# Mutating a nanobody against bacterial GDP-mannose pyrophosphatase

Target, bacterial GDP-mannose pyrophosphatase: MQNSDGHGDTVVLGAGRFIQLVRHGRWEWAERINASGAAALVPITDEGAIILIEQTRPPLGGPVIELPAGLVGDIPGQEDEDMALAAGRELVEETGYEAREVTFLARGPSSPGLSSECLALFLATGLRRVGPGGGVEHEDITVHEIALSEVDGWLRARAGAGVHIDVKVYAGLYFARQHLDAGGS

Starting nanobody, numbered sequentially rather than by an antibody scheme: EVQLVESGGGLVQPGGSLTLSCAASGFTFKHIVLAWYRQAPGKKRELVAGILLGILEKYADSVKGRFTISRDNAKNSVYLQMNSLRAEDTAVYYCAALNLDSDRPPRERYWGQGTLVTVSS

Structure prediction before any mutation:
């Protein structure tokens, strides 16, 4: 249609309900509709275990082990306060834990060659179980609690058995360990 | 329909205390963040304090140690205890509710009409 004549440089090539494909010049990428980013959490229990989730992801055709995560909205300018609360809420929904503290670790792109999504990583500590977890509606989420001392071997075994490990799990462990080591000694 | 009704604002001397209350109704969602924001003349509205279910609390640096947020989950009511008030705390205070069902756009933030707090001698 006539969209390219008067609207600047970016064109929507196709859209679903939640994701659209855009093009700018020679470049194409995916964008989320009605969300500007994502937050993921590294939840660590007082006993030194990490909480991970596992769910089937249709694009991959099988199970994926991931950090608990959710979309965060439209909030430039006061973002750290709202993002921590949003992340904490996602943690409750997916894992059944409410964190006492949600601490910013890092921010970066999820897949910069494919999408515009940026991810904020948070450490979640002081966990209290407040519900069953498992996600909402059509989500079927398995919650795993793995001691930090065992998690590297556990992930290797799962990957060797053909389970996808979201690379954000490794990034989260890297930043969480760095943070916890700086506070300990 | 979501409604937020604030109360407790008024005139108070520096060093004094006030308790703001907000009753929230019309929610159909389990996990709603309740929060207090404030807006002083000529400034942007800023988060003062937020609370999730009862242990995740966030405070603006300017109010830490002086203000305490709390929540009555049975009534979906949120309170702000303001102690050691300063002239800089003068603002309209707004109760807010945020539905954070992250996979259900659009996300909605609901606001009360505000209650004025004036700290002056």
């Amino acid at each position: 249609m006539q969209n390219s004549d008067g609207h600047g440089d970016t064109v929507v090539l196709g859209a679903g309900r939640f994701i659209q494909l855009v093009r700018h010049g020679r470049w194409e990428w995916a964008e989320r509709i009605n969300a500007s980013g994502a937050a993921a959490l590294v939840p660590i229990t007082d006993e030194g275990a990490i909480i991970l989730i596992e769910q089937t992801r249709p694009p991959l055709g099988g199970p994926v082990i991931e950090l608990p995560a959710g979309l965060v909205g439209d909030i430039p300018g006061q973002e750290d306060e709202d993002m921590a609360l949003a992340a904490g809420r996602e943690l409750v929904e997916e894992t059944g834990y409410e964190a006492r503290e949600v601490t910013f670790l890092a921010r970066g792109p999820s897949s910069p060659g494919l999408s515009s999504e940026c991810l904020a990583l948070f450490l979640a500590t002081g966990l209290r179980r407040v519900g069953p977890g498992g996600g909402v509606e059509h989500e079927d989420i398995t919650v795993h609690e793995i001691a930090l001392s065992e998690v590297d071997g556990w992930l290797r075994a799962r990957a060797g058995a053909g389970v996808h490990i979201d690379v954000k799990v490794y990034a989260g462990l890297y930043f969480a360990r760095q943070h916890l080591d700086a506070g300990g000694s | 329909e979501v409604q937020l009704v604030e109360s407790g604002g008024g005139l108070v001397q520096p060093g004094g205390s006030l308790t703001l209350s907000c009753a929230a109704s019309g929610f159909t969602f389990k996990h709603i963040v309740l929060a207090w924001y404030r807006q002083a003349p000529g400034k942007k509205r800023e988060l003062v304090a937020g609370i999730l279910l009862g242990i995740l609390e966030k405070y603006a640096d300017s109010v830490k140690g002086r203000f305490t947020i709390s929540r009555d989950n049975a009534k979906n009511s949120v309170y702000l205890q303001m102690n050691s008030l300063r002239a800089e705390d003068t603002a309209v205070y707004y109760c807010a509710a945020l539905n954070l069902d992250s996979d259900r756009p659009p996300r909605e933030r609901y606001w009360g009409q505000g209650t004025l707090v004036t700290v002056s001698s």

All structures and outcomes below are a model's predictions, and none was verified by experiment.

1. The first variant changed the nanobody's L to T at position 53 and I to R at 55 in CDR2, and L to K at 100 in CDR3. L53 had touched target V92, E98 and V130, I55 target E98 to R100 and R128, and L100 target A86 and R89. Predicted binding improved, and this variant became the parent. In a shifted pose, T53 hydrogen-bonded to target E98 and R55 formed a salt bridge with it, while K100 lay against target R89. Polar partners for E98 may have helped, although R55 also approached the target's positive R100 and R128.

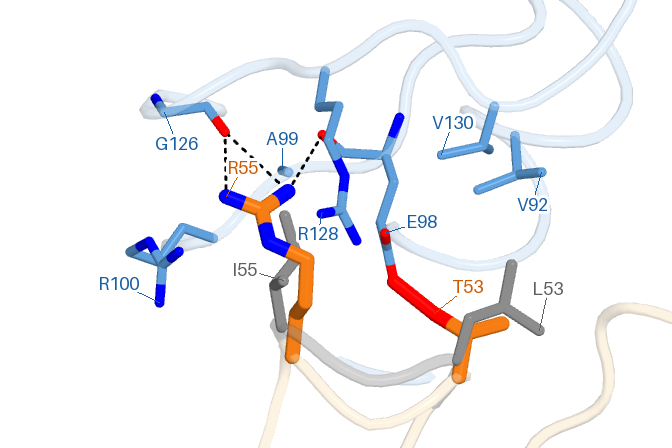
I to R at 55 and L to T at 53 near target E98 and R128, with old side chains gray, new ones orange and target residues blue. Each close-up shows one of several predicted models, with close polar atoms joined by dashes; the discussion ignores those that don't recur across predictions.

2. Next came V to T at position 33 in CDR1, with L to H at 52 and K to L at 58 in CDR2. All three old residues had rested on the target helix carrying L85 and R89, and K58 had also hydrogen-bonded to the target's V102 backbone. The mutations were predicted to impair binding severely. No reliable pose emerged; lost hydrophobic packing or the missing lysine bond could have been responsible.

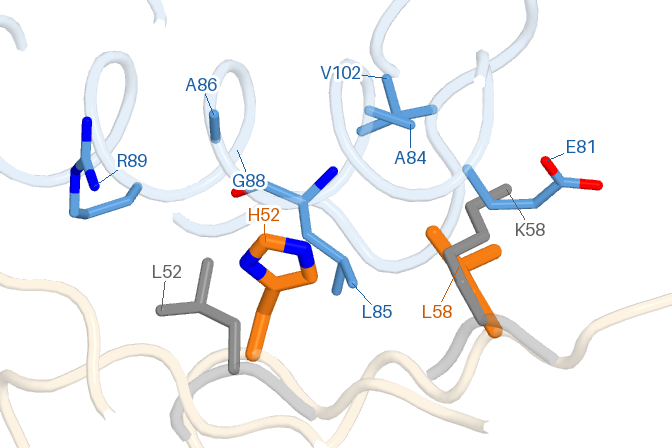
L to H at 52 and K to L at 58, overlaid on the parent's pose near target L85, R89 and V102.

3. This variant carried R to W at position 55, Y to N at 59 and P to Y at 105. R55 had paired with target E98, Y59 had grazed target E81, and P105 had leaned on target F18. Predicted binding was essentially unchanged, so the parent stayed. W55 covered target E98 to R100 and R128, and Y105 added a hydrogen bond to target R17. These contacts perhaps offset the lost salt bridge.

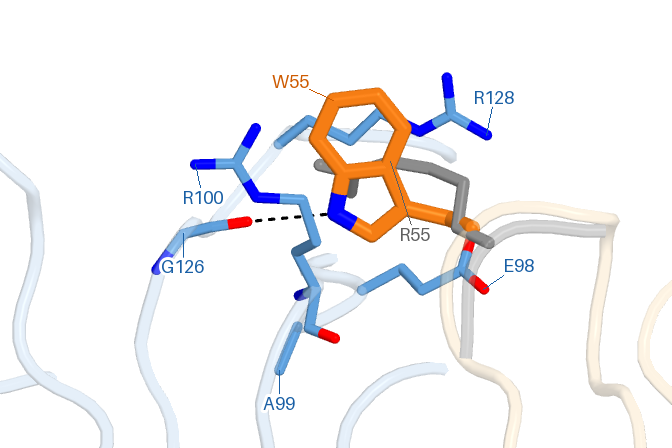
R to W at 55, beside target E98, R100 and R128.

4. R to Y at position 55 came with K to Y at 58 and D to N at 103. R55 had engaged target E98, K58 target L85 and V102, and D103 had sat near the like-charged target E139. By the model, this variant was far less likely to bind. It could not be placed confidently. As in variant 2, K58 was gone, which suggested, without proving, that the lysine mattered.

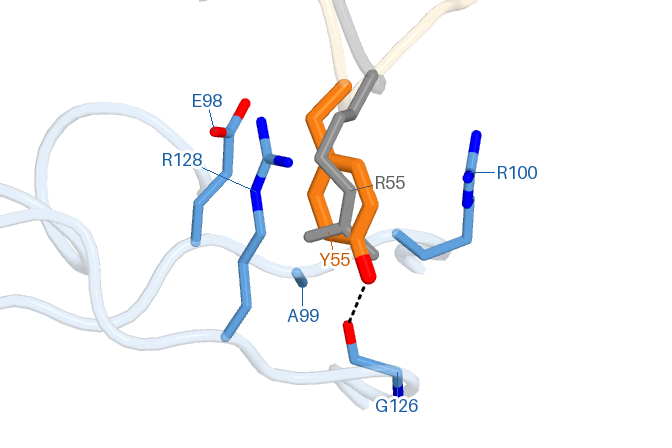
R to Y at 55, with target E98, G126 and R128.

5. The mutations here were H to Y at position 31 in CDR1 and G to F at 50 in CDR2. H31 had packed against target V92, while G50 had only brushed target L85. Predicted binding fell sharply, and the model found no dependable pose. A phenyl ring may not have fitted where glycine faced the helix.

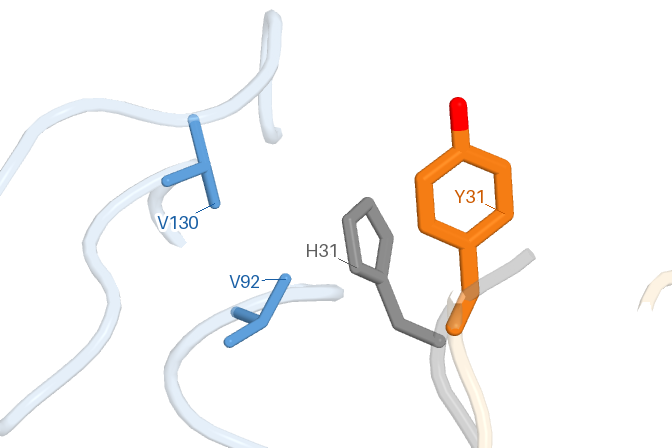
H to Y at 31, superposed on the parent's pose beside target V92 and V130.

6. Two lysines were introduced, T to K at position 53 and D to K at 103. T53 had hydrogen-bonded to target E98, and D103 had neighbored target E139. The pair was expected to hurt binding badly. Both changes looked electrostatically reasonable, and without a trustworthy pose, contacts could not explain the result.

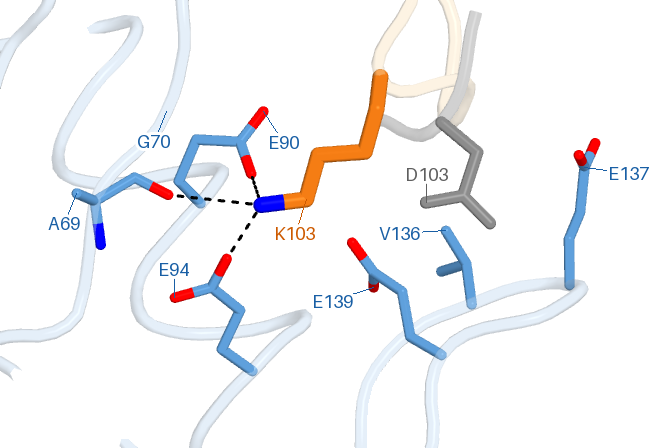
D to K at 103, among target E90, E94, E137 and E139.

7. G to R at position 50 was combined with N to Y at 99 and D to N at 103. G50 and N99 had made glancing contact with target L85 and R89 respectively, and D103 had lain near target E139. Predicted binding was greatly reduced, with no convincing placement. Crowding at position 50 was again a plausible cause.

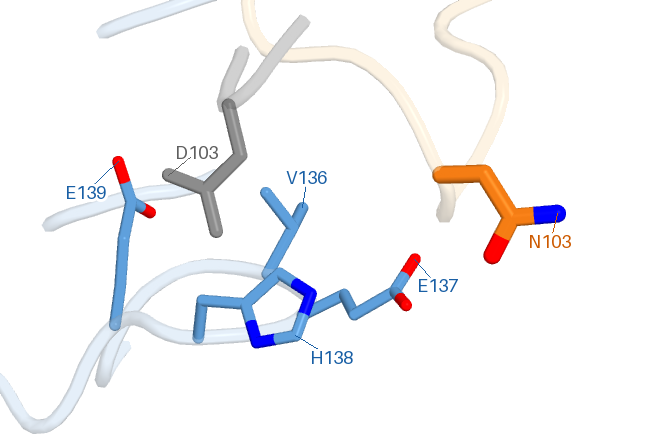
D to N at 103, laid over the parent's pose near target V136 to E139.

8. Within CDR3, D to E at position 103 accompanied R to I at 107. D103 had faced target E139, and R107 had scarcely reached target G73. These mutations were predicted to boost binding and were carried forward. E103 formed a salt bridge with target R17. I107 made main-chain hydrogen bonds with target L71 and G73 and nestled against target A86, R89 and E90. Isoleucine favors an extended backbone and brings no positive charge toward R89, which probably suited this site, though neither mutation was tested alone.

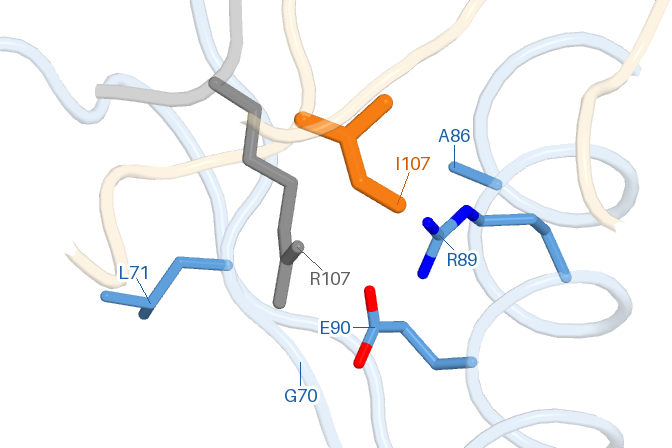
R to I at 107, with target L71, A86, R89 and E90.

9. Also in CDR3 came R to S at position 104, P to A at 106 and E to Y at 108. R104 had skimmed target F18, P106 had contacted target A35 and L71 to G73, and E108 had grazed target N34 and G73. The set was expected to help and became the new parent. Y108 lay on target G73 and D74 and hydrogen-bonded to the target's N34 backbone. A106 still touched target L71 and V72, while S104 made little contact. Replacing a carboxylate with an aromatic ring beside the acidic D74 may have contributed.

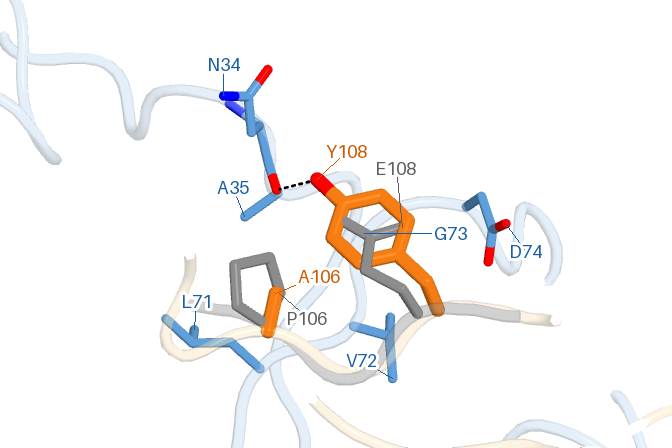
P to A at 106 and E to Y at 108, by target N34 and L71 to D74.

10. The next variant had N to D at position 99, K to H at 100 and E to D at 103. N99 had hydrogen-bonded to target R89, K100 had formed salt bridges with target E90 and E93, and E103 by now only brushed target R17 and F18. Predicted binding was reduced. D99 gained a salt bridge to target R89, but H100 offered the two glutamates only hydrogen bonds. Losing lysine's charge probably cost more than the new pairing returned.

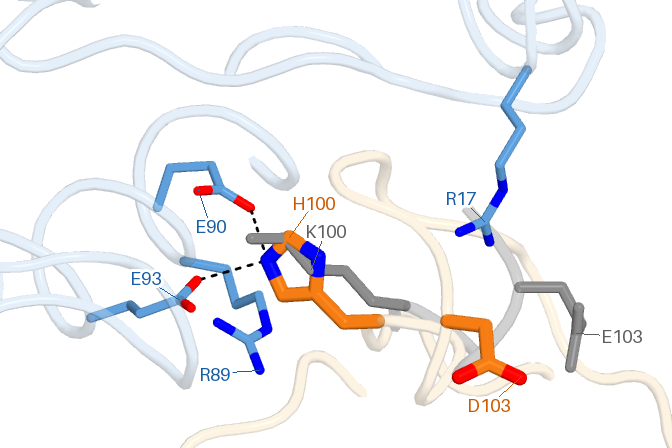
K to H at 100 and E to D at 103, with target R17, R89, E90 and E93.

11. T to Y at position 53, L to H at 56 and K to Y at 100 were made together. T53 had bonded to target E98, L56 had packed against target L85, E101 and V102, and K100 had paired with target E90 and E93. The model made binding much less likely and settled on no clear pose. Rings may have been poor substitutes for a small polar group, an aliphatic contact and a positive charge.

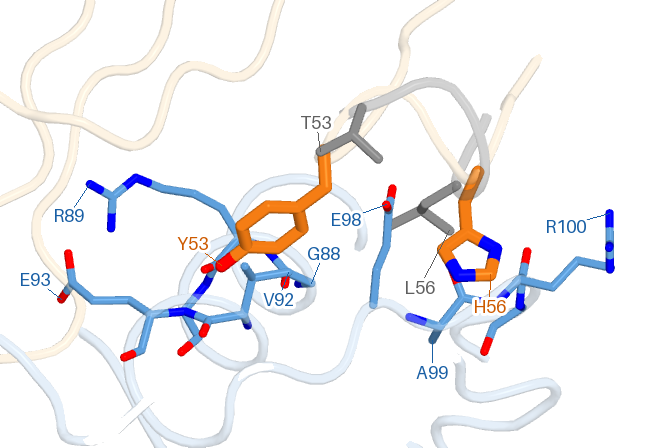
L to H at 56 and T to Y at 53, overlaid on the parent's pose near target V92, E98 and E101.

12. H to Y at position 31 returned, now with K to D at 100. H31 had contacted target R89, V92 and E93, and K100 had bridged target E90 and E93. The combination was predicted to diminish binding. Y31 kept target V92 but traded R89 and E93 for V130. D100 paired with target R89 yet sat near both glutamates, so repulsion likely contributed. That a pose survived with Y31 cast more suspicion on F50 in variant 5.

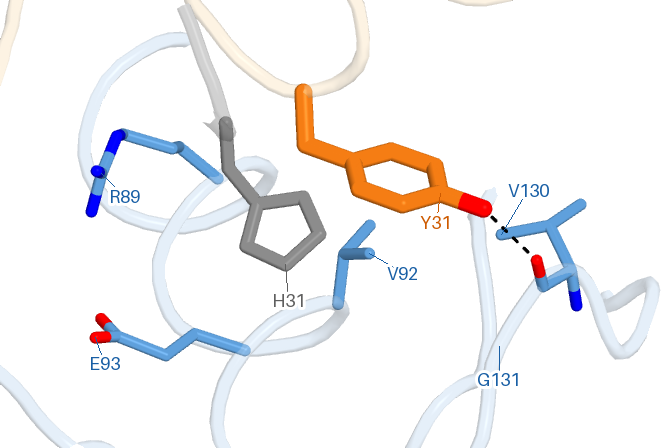
H to Y at 31, among target R89, V92, E93 and V130.

13. This variant combined V to T at position 33, P to Y at 105 and Y to I at 108. V33 had touched target L85 and R89, P105 target F18 and L71, and Y108 target N34, G73 and D74. Predicted binding held about level, and the parent was retained. T33 kept target L85, Y105 hydrogen-bonded to target E137, and I108 still covered target G73 and D74. Packing at 108 may thus have mattered more than its hydrogen bond, unless Y105 compensated.

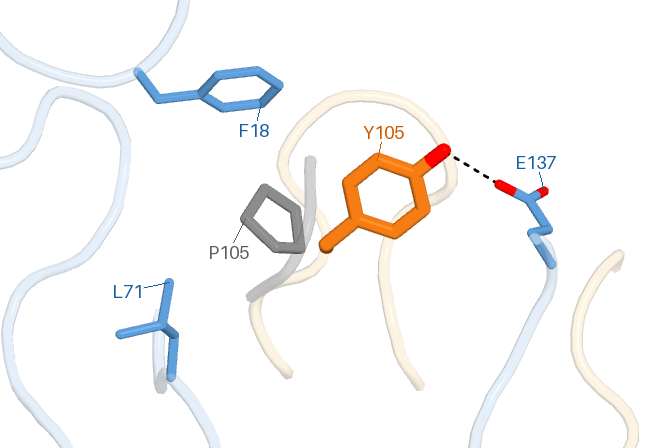
P to Y at 105, beside target F18, L71 and E137.

14. In CDR2, G to V at position 50 joined Y to K at 59. The old residues had lightly touched target L85 and E81 respectively. These changes were expected to hurt. V50 reached target L85 and K59 found no lasting partner, while nanobody V33 and Y37 lost their packing against target L85 and D82. Even valine may have nudged its neighbors off the helix.

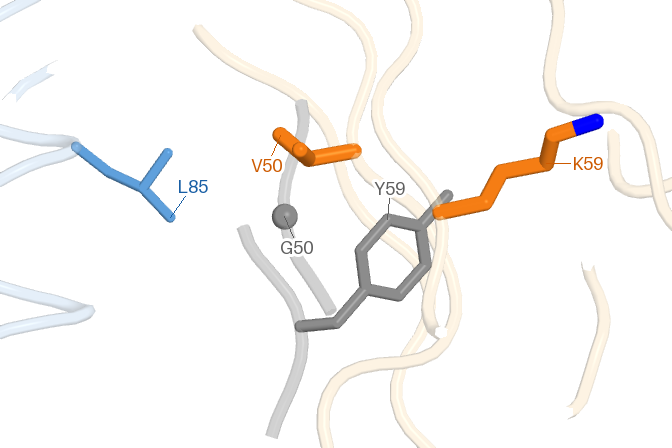
G to V at 50 and Y to K at 59, with target L85.

15. G to D at position 54 came with N to V at 99 and Y to S at 108. G54 had grazed target E98, N99 had bonded to target R89, and Y108 had covered target G73 and D74. By the model, binding became less likely. None of the new residues held a stable contact, so losing the polar bond and the ring's packing offered a reasonable explanation.

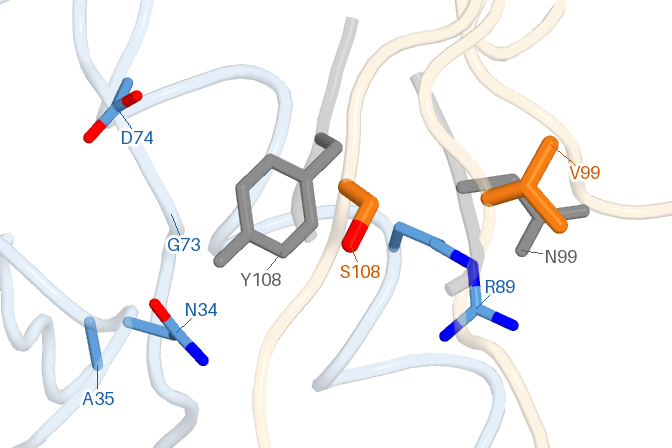
Y to S at 108 and N to V at 99, with target N34, G73, D74 and R89.

Variant 9, which accumulated the mutations of variants 1, 8 and 9, was the best overall, with predicted binding far better than at the start.

Final sequence: EVQLVESGGGLVQPGGSLTLSCAASGFTFKHIVLAWYRQAPGKKRELVAGILTGRLEKYADSVKGRFTISRDNAKNSVYLQMNSLRAEDTAVYYCAALNKDSESPAIYRYWGQGTLVTVSS

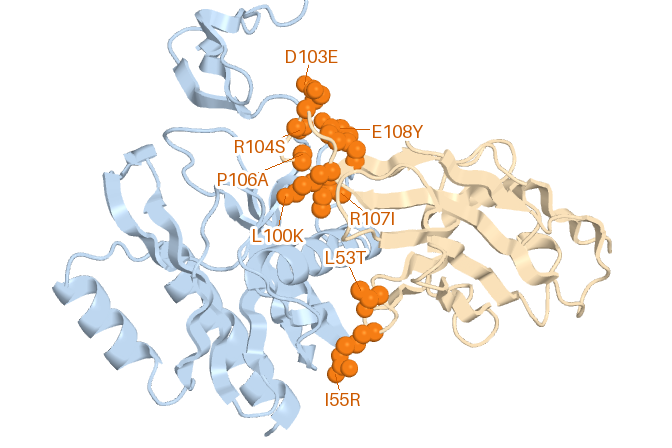
The final complex, with the target pale blue, the nanobody pale orange and side chains that differ from the start as orange spheres.

The predictions favored a nanobody that covered the target helix around L85 and R89 and gripped the strands on either side, although mutations always came in groups, so individual preferences remained inferences. Against the helix, they favored nonpolar L52 and L56, H31 and N99 as hydrogen-bonding partners for target R89, and lysines at 58 and 100 facing target E81, E90 and E93. At the target's E98 strand, they favored a small hydroxyl side chain at 53 and a large one, arginine or tryptophan, at 55. Along target L71 to D74, they favored backbone pairing by I107, a bulky residue at 108, and the unmutated R109 beside target D74 and D82. They disfavored variants that enlarged G50, put a large residue at 53, replaced either lysine or shrank position 108 to serine.